The binder, a nanobody, covered a patch of helices, strands and loops on a ParB/sulfiredoxin domain-containing protein from Salipiger. The structures and outcomes here were all computed rather than measured, so every effect on binding is a prediction untested by experiment.

Target: MLRMRLTDLYDMRDLDDDEEMLFHAVSDDALEFDFEVRTMPAGQITTVKTALGDLTVVEAMEALAEDWQHELIAFKRENFDEDRVVILEDDRIIDGNHHLVAAHLEGRDLRYIQLTDAPEPAPPRP

Starting nanobody: DVQLVESGGGLVQPGGSLRLSCAASESISSLHSMAWYRQGPGEQRELVAVIYFLGIANYADSVKGRFTISRDNAKNMVYLLMSNLRPEDTAVYYCNRRTNGPWGQGTQVTVSS

Predicted starting complex, target first:
Amino acid sequence: MLRMRLTDLYDMRDLDDDEEMLFHAVSDDALEFDFEVRTMPAGQITTVKTALGDLTVVEAMEALAEDWQHELIAFKRENFDEDRVVILEDDRIIDGNHHLVAAHLEGRDLRYIQLTDAPEPAPPRP
Amino acid sequence: DVQLVESGGGLVQPGGSLRLSCAASESISSLHSMAWYRQGPGEQRELVAVIYFLGIANYADSVKGRFTISRDNAKNMVYLLMSNLRPEDTAVYYCNRRTNGPWGQGTQVTVSS
């Protein structure tokens, strides 16, 4: 069973600007947790929603994507990264939108970690 | 049923900063994600930022790089630090558990010269 920490997926000492915004408030518990790497069958990818809206990721890319996003998806289809692991919280994608769409269009399974697998922090002691 | 109370709004000049607070009546460590929304005059309510259970955050494109969402589980608080404010940020701001209600009264932010 493959397990990964966020530090296996991202170099926390060398985040780009988008990654800085994503992780600026991440808890120490999250950094230390070994997430199970899960696999979503290709046929279920279209159920994944965007992080902020009510559309699925596939619907949002079909309806709203700009030319550069379509080009990035095409690149990821041609250069599909079978080792990429995306981040979900329940049925919403947190990071990895373009990879998700590429996996869908190529009929490939999606590898992911589920944030709700981590336990809630213990309540503070009195 | 968790009660959420927003505060920290006010009148500020363009380029200014404010920190909004969201106080919860119960521990919010049991909540998966918390979000800030806003509703401007004559506009629909829009999601501005979300902070997930483990502190990972996502932002609407209109506020990326200017707003920062955070949480303090020990105090049952969620915050929105707003920097480089612009007139288009004028709105009533609400916090909520990514639901379509119920909504509190919110806190008014007005950005005007």

Numbering runs sequentially along each chain, not by an antibody scheme. At the start, the nanobody's CDR2 loop made most of the contacts, joined by CDR1, CDR3 and the framework. Each candidate was built on the best design so far, the template, and compared with it. Edited residues are always the binder's.

The first candidate changed leucine 31 to tyrosine in CDR1, where the leucine had grazed the target's Glu120. It scored far below the template, and no reliable binding pose emerged. Losing so faint a contact does not explain that.

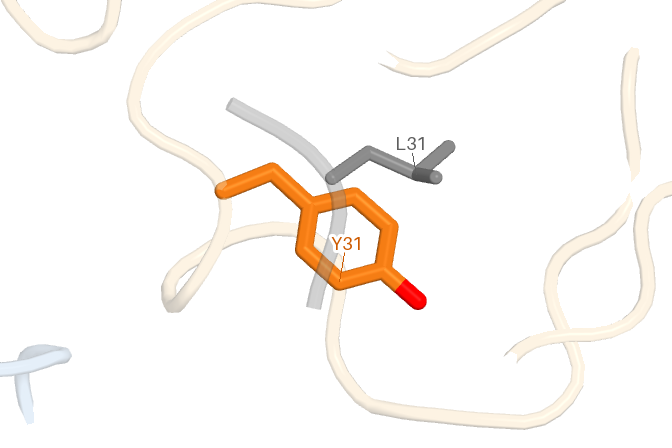
Leucine 31 to tyrosine, with no target residue near enough to draw; close-ups show old side chains gray, new ones orange and target residues blue. These views use one predicted model apiece and draw its polar contacts as dashes; only those that persist from model to model count as bonds in the text.

In CDR3, the next edit was arginine 98 to threonine. The arginine had hydrogen-bonded to the target backbone at Ala51 and Leu52 and rested against the target's like-charged Arg92. This candidate was expected to be a much weaker binder and had no dependable pose. Threonine was probably too short to reach that backbone.

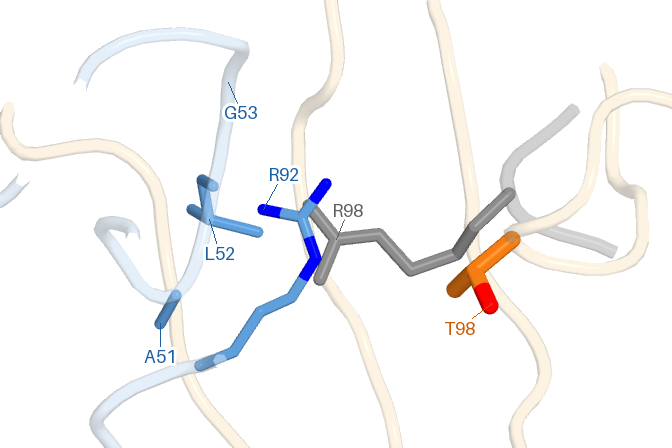
Arginine 98 to threonine, with target Ala51, Leu52 and Arg92.

Tyrosine 52 to histidine altered a CDR2 residue lying against the target's Glu89 and Ile94. The modelled interface improved, and this candidate became the template. His52 kept both contacts and added a hydrogen bond to Glu89, while the binder's His32 gained one to the target's Glu120. The smaller ring probably placed a donor where the carboxylate could accept it.

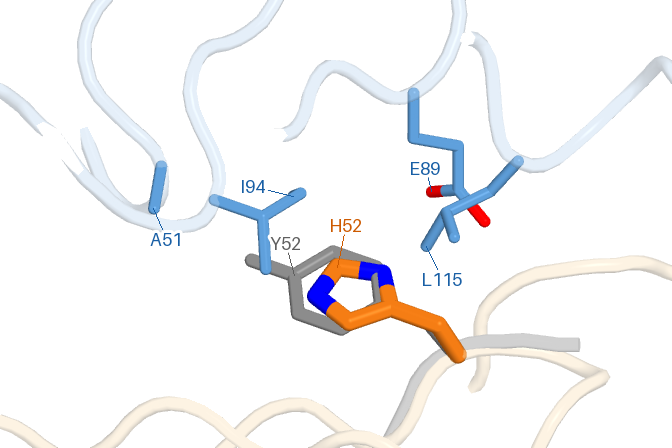
Tyrosine 52 to histidine, with target Glu89 and Ile94.

Four edits followed: serine 27 to isoleucine and serine 29 to glycine in CDR1, and phenylalanine 53 to tyrosine and glycine 55 to valine in CDR2. Ser27 had no lasting contact. Ser29 had touched the target's Pro121, Phe53 its Leu115, Thr116 and Glu120, and Gly55 had skimmed its Leu22, Ala25 and Val26. The candidate scored far lower and could not be placed with confidence. Branched valine may have strained the loop, but no edit was isolated.

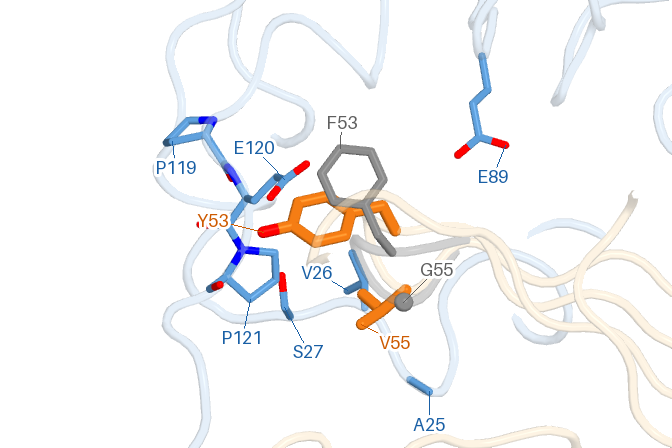
Phenylalanine 53 to tyrosine and glycine 55 to valine, overlaid on the template's pose, with target Ala25, Val26 and Glu120.

Another candidate combined serine 29 to asparagine, serine 30 to leucine, tyrosine 59 to asparagine and arginine 98 to serine. The serines had met the target's Pro121 and, faintly, Glu120. Tyr59 in CDR2 had packed against its Met21 and hydrogen-bonded to its His24, and Arg98 had held its Ala51–Leu52 backbone. The modelled interface deteriorated sharply, leaving no trustworthy pose. Shortening two hydrogen-bonding side chains was a plausible cause.

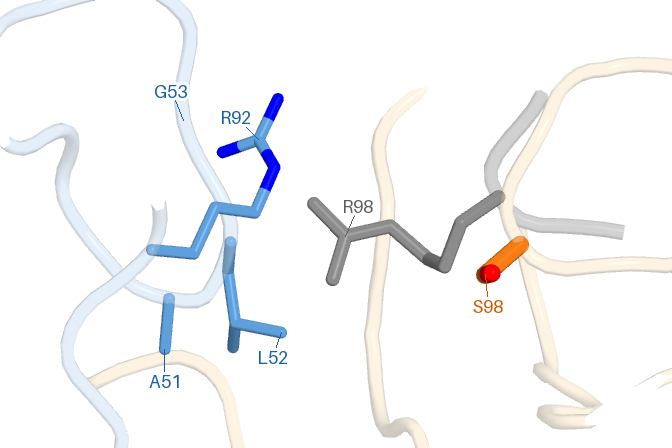
Arginine 98 to serine, with target Ala51, Leu52 and Arg92.

Phenylalanine 53 to asparagine removed the ring that lay against the target's Leu115, Thr116 and Glu120. The result was expected to be a stronger binder and became the template. Asn53 hydrogen-bonded to the backbone of the target's Leu115, and its own backbone bonded to the target's Glu89. An exposed backbone group was probably better served by an amide than by a ring.

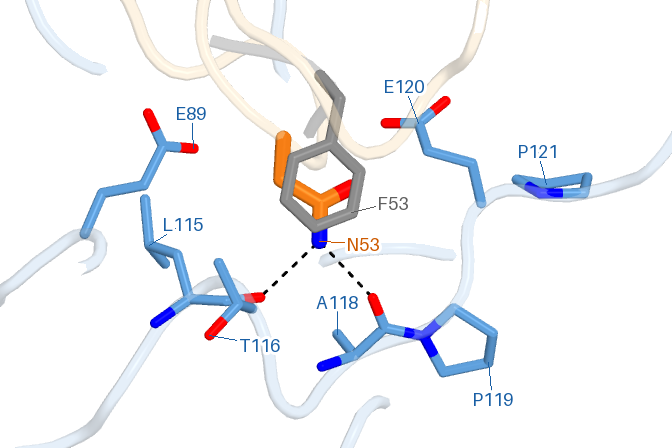
Phenylalanine 53 to asparagine, with target Glu89, Leu115 and Thr116.

Next door, leucine 54 to phenylalanine enlarged a residue nestled against the target's Ala30, Phe35 and Ala118. It scored below the template. Phe54 kept those partners and made a backbone-to-backbone hydrogen bond with the target's Ser27, but Asn53 lost its bond to Glu89, and the binder's Ile56 and Asn58 lost contact with the target's Val26 and Leu52, respectively. In this setting, the ring seemed to displace the loop.

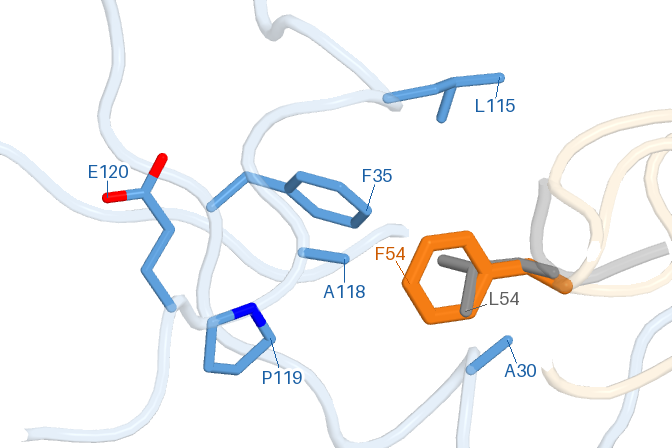
Leucine 54 to phenylalanine, with target Ala30, Phe35 and Ala118.

Leucine 31 to tyrosine was then joined by histidine 52 to phenylalanine, leucine 54 to aspartate and tyrosine 59 to histidine. Leu31 had no stable partner here, His52 had bonded to the target's Glu89, Leu54 had sat by its Ala30 and Phe35, and Tyr59 on its Met21. A much weaker binder was predicted, with no convincing pose. Removing a donor and putting a charge on a nonpolar patch could both have contributed.

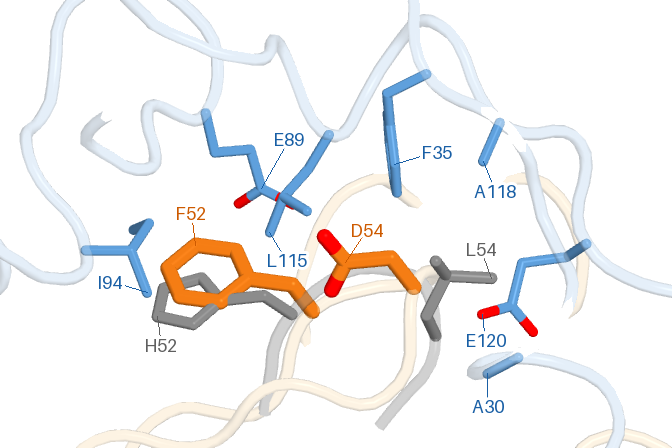
Leucine 54 to aspartate and histidine 52 to phenylalanine, overlaid on the template's pose, with target Ala30, Phe35 and Glu89.

The next set was serine 30 to valine, histidine 52 to leucine, asparagine 53 to leucine and arginine 98 to lysine. Ser30 had only brushed the target's Glu120, while the others had hydrogen-bonded to its Glu89, Leu115, Ala51 and Leu52. The candidate scored far below the template and lacked a reliable pose. Leucine side chains cannot form hydrogen bonds, which may have mattered; lysine could not be judged separately.

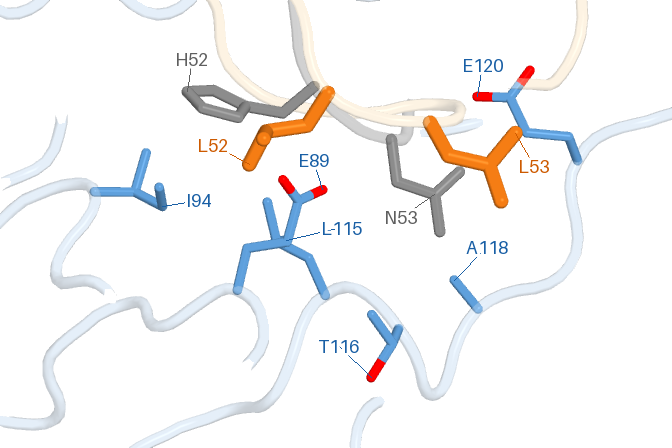
Asparagine 53 and histidine 52 to leucine, overlaid on the template's pose, with target Glu89, Ile94 and Leu115.

Serine 30 to alanine came with asparagine 58 to aspartate, tyrosine 59 to phenylalanine and arginine 98 to tyrosine. Ser30 had grazed the target's Glu120 and Tyr59 had touched its Met21. Asn58 in CDR2 had packed against its Ala51 and Leu52 and bonded to its Ile94 backbone, and Arg98 had bonded to its Ala51–Leu52 backbone. The modelled interface deteriorated greatly, and no pose was credible. Both sets of backbone bonds may have been lost.

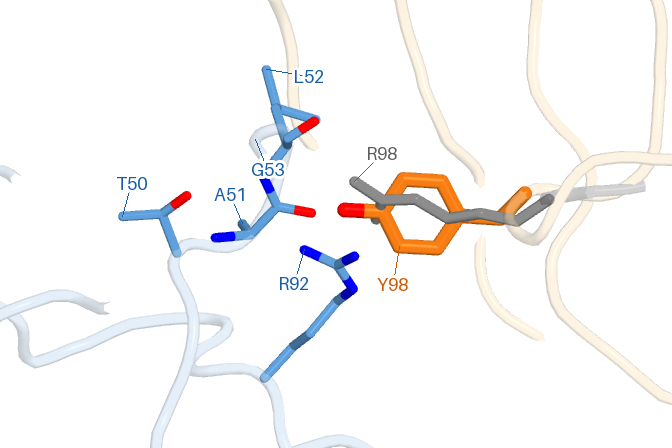
Arginine 98 to tyrosine, overlaid on the template's pose, with target Ala51, Leu52 and Arg92.

Glycine 55 to aspartate added a side chain where the binder had skimmed the target's Leu22, Ala25 and Val26. It scored about level with the template, which was retained. Asp55 rested against Ala25 while the binder's Ile56 lost Val26, so gain and loss perhaps cancelled.

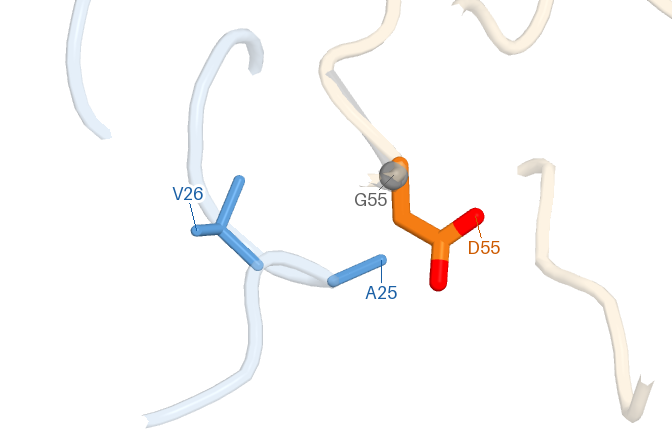
Glycine 55 to aspartate, with target Ala25 and Val26.

Asparagine 58 to serine shortened the residue that touched the target's Ala51 and Leu52 and bonded to its Ile94 backbone. This candidate was expected to be a far weaker binder. Ser58 kept only Leu52, suggesting that this template relied on the amide's reach.

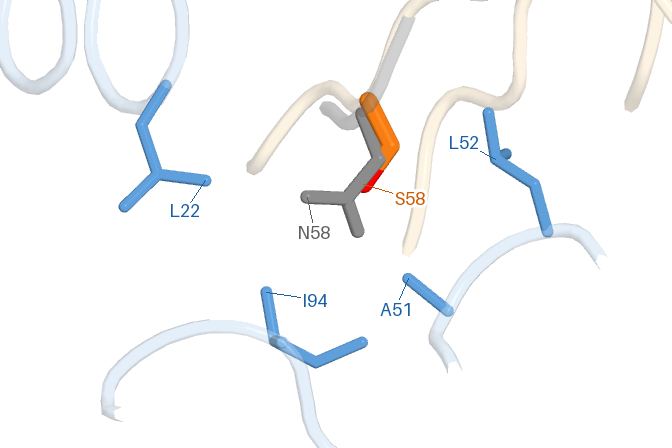
Asparagine 58 to serine, with target Ala51, Leu52 and Ile94.

With arginine 98 to asparagine, an amide replaced the group bonded to the target's Ala51–Leu52 backbone. The modelled interface deteriorated. Asn98 made no lasting contact, probably because it could not span the gap.

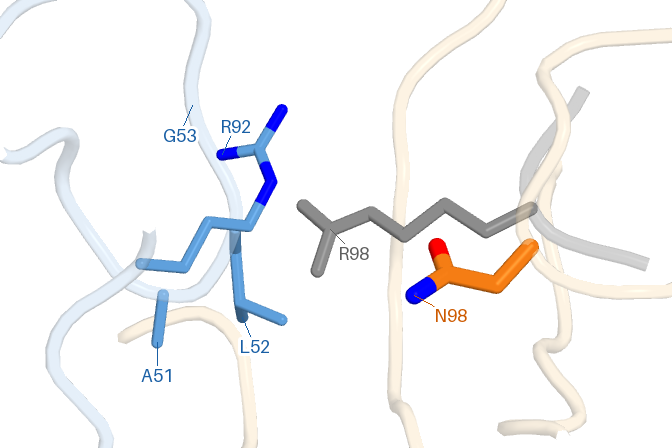
Arginine 98 to asparagine, with target Ala51, Leu52 and Arg92.

Serine 33 to tyrosine in CDR1 accompanied isoleucine 56 to phenylalanine, alanine 57 to serine and asparagine 58 to phenylalanine in CDR2. Ser33 had bonded to the target's Glu89, and Ile56 had packed among its Leu22, Phe23, Val26 and Leu115. Ala57 had paired backbones with its Leu22, and Asn58 had bonded to its Ile94. The candidate scored far lower, without a dependable pose. Three new rings may have overcrowded the site.

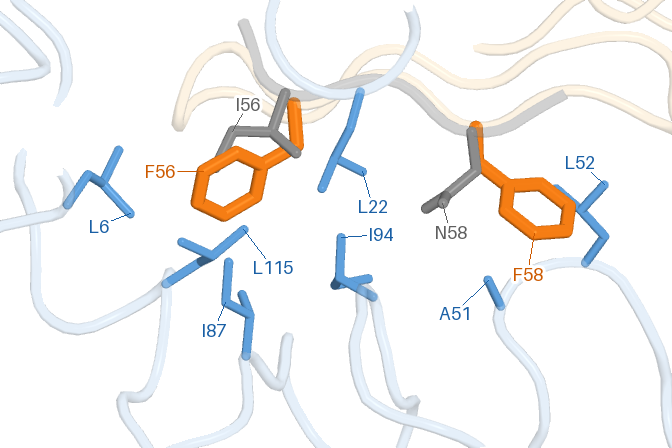
Isoleucine 56 and asparagine 58 to phenylalanine, overlaid on the template's pose, with target Leu22, Ile94 and Leu115.

Arginine 98 to glutamine again replaced the donor to the target's Ala51 and Leu52, beside its Arg92. A weaker binder was predicted. Gln98 bonded to the Ala51 backbone alone. Arginine's length and multiple donors apparently outweighed any repulsion from Arg92.

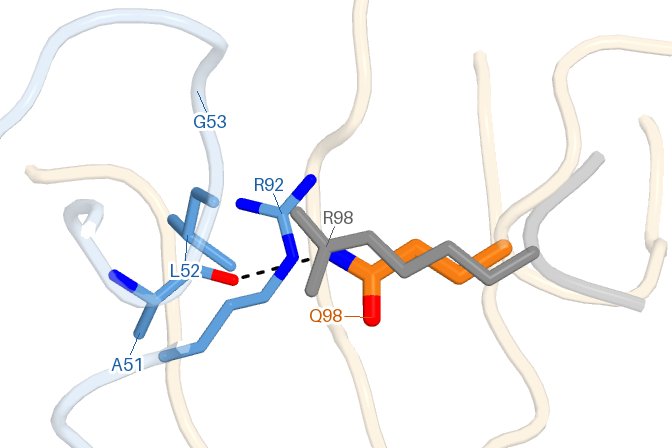
Arginine 98 to glutamine, with target Ala51, Leu52 and Arg92.

One candidate united leucine 54 to phenylalanine, glycine 55 to aspartate, asparagine 58 to serine and, in CDR3, asparagine 100 to glycine. Leu54 had met the target's Ala30, Phe35 and Ala118, Gly55 had skimmed the surface around its Ala25, and Asn58 had touched its Ala51, Leu52 and Ile94. Asn100 had no steady partner. This candidate scored above the template and replaced it. Phe54 now lay among the target's Ala30, Phe33, Phe35 and Leu115, Asp55 against Ala25 and Ser58 against Leu52. Gly100 made no stable contact, and the binder's Ile56 lost the target's Val26. The loop may have settled differently, seating the ring more fully. None of the three CDR2 edits had helped alone, and Gly100 was never isolated, so the credit belonged to the combination.

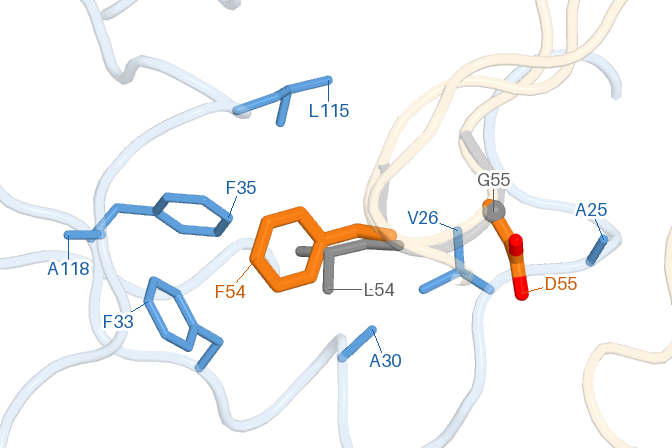
Leucine 54 to phenylalanine and glycine 55 to aspartate, with target Ala25, Ala30, Phe33 and Phe35.

Then came phenylalanine 54 to isoleucine, aspartate 55 to leucine, serine 58 to aspartate and tyrosine 59 to arginine. These had touched, respectively, the target's Phe33–Phe35 patch, Ala25, Leu52, and Met21 and His24. The modelled interface deteriorated severely, with no reliable pose. Lost aromatic packing and new charges beside nonpolar residues were possible causes.

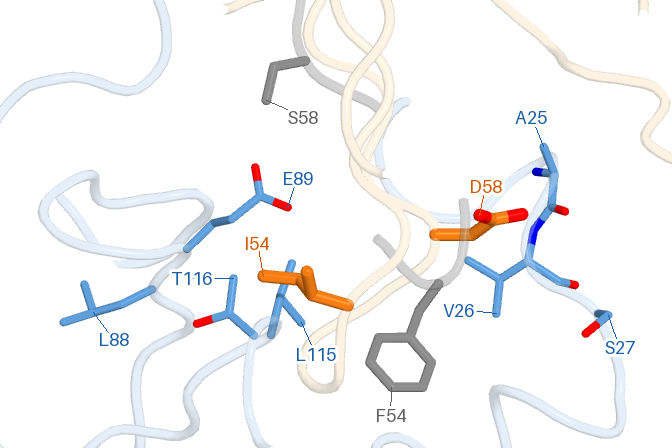
Phenylalanine 54 to isoleucine and serine 58 to aspartate, overlaid on the template's pose, with target Val26, Glu89 and Leu115.

Phenylalanine 54 to isoleucine was also tried with isoleucine 56 to valine, alanine 57 to serine and tyrosine 59 to phenylalanine. Phe54 and Ile56 had covered the target's nonpolar surface around Phe35 and Phe23, Ala57 had paired with its Leu22, and Tyr59 had bonded to its His24. The candidate was expected to be a much weaker binder, and its placement was uncertain. Smaller side chains and a missing hydroxyl may together have loosened the fit.

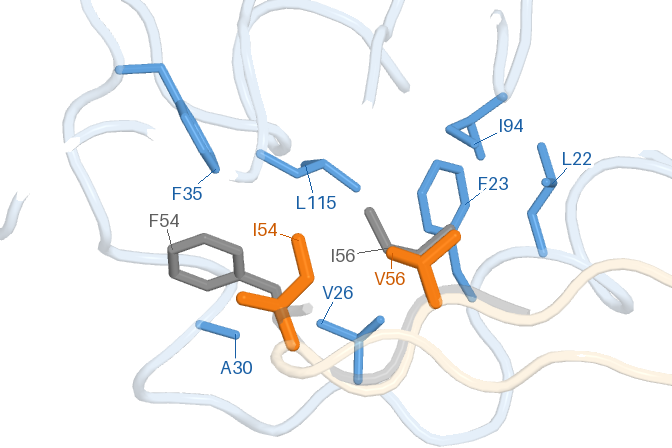
Phenylalanine 54 to isoleucine and isoleucine 56 to valine, overlaid on the template's pose, with target Leu22, Phe23 and Phe35.

Histidine 52 to tyrosine, asparagine 53 to phenylalanine, phenylalanine 54 to leucine and aspartate 55 to glycine restored four starting residues. The outgoing ones had bonded to the target's Glu89 and Leu115 and packed against its Phe33, Phe35 and Ala25. This candidate scored far below the template and gave no convincing pose. It differed from the start only by Ser58 and Gly100, suggesting that this pair did not suffice without the other CDR2 changes.

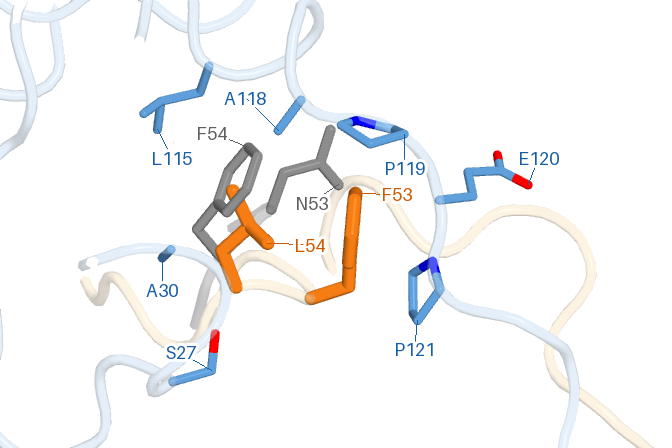
Phenylalanine 54 to leucine and asparagine 53 to phenylalanine, with target Ala30, Leu115 and Glu120.

The best design overall carried His52, Asn53, Phe54, Asp55, Ser58 and Gly100. It had a confidently modelled interface and was expected to be a far stronger binder than the start.

Final nanobody: DVQLVESGGGLVQPGGSLRLSCAASESISSLHSMAWYRQGPGEQRELVAVIHNFDIASYADSVKGRFTISRDNAKNMVYLLMSNLRPEDTAVYYCNRRTGGPWGQGTQVTVSS

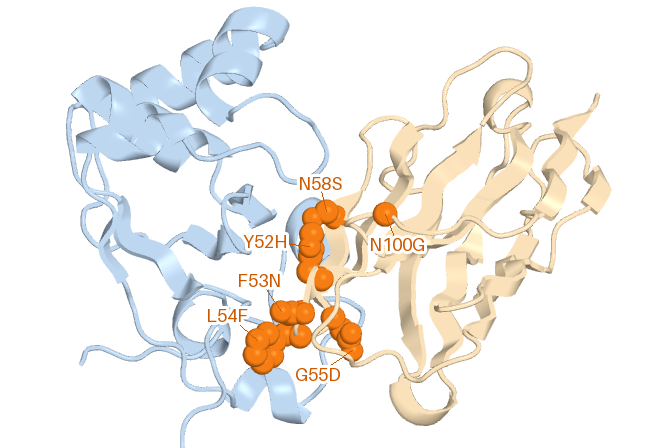
The final complex, with target pale blue, binder pale orange and side chains that differ from the start as orange spheres.

Against this target, the predictions favored an interface carried by CDR2. They preferred modestly sized hydrogen-bond donors, His52 and Asn53, facing the target's Glu89 and Leu115 backbone, with the binder's Ser33 also bonding to Glu89. Nonpolar side chains at binder positions 54 and 56 covered the target's patch around Phe23, Phe33 and Phe35, although Phe54 and Ser58 were favored only together with Asp55 and Gly100. The binder's Ala57 paired backbones with the target's Leu22, and its Tyr59 met Met21 and His24, though neither was tested alone. Position 98 favored long, donor-rich arginine reaching the target's Ala51–Leu52 backbone. The predictions argued against shortening that arginine, returning to the original rings at 52 and 53, placing tyrosine at 31, or shortening Asn58 by itself.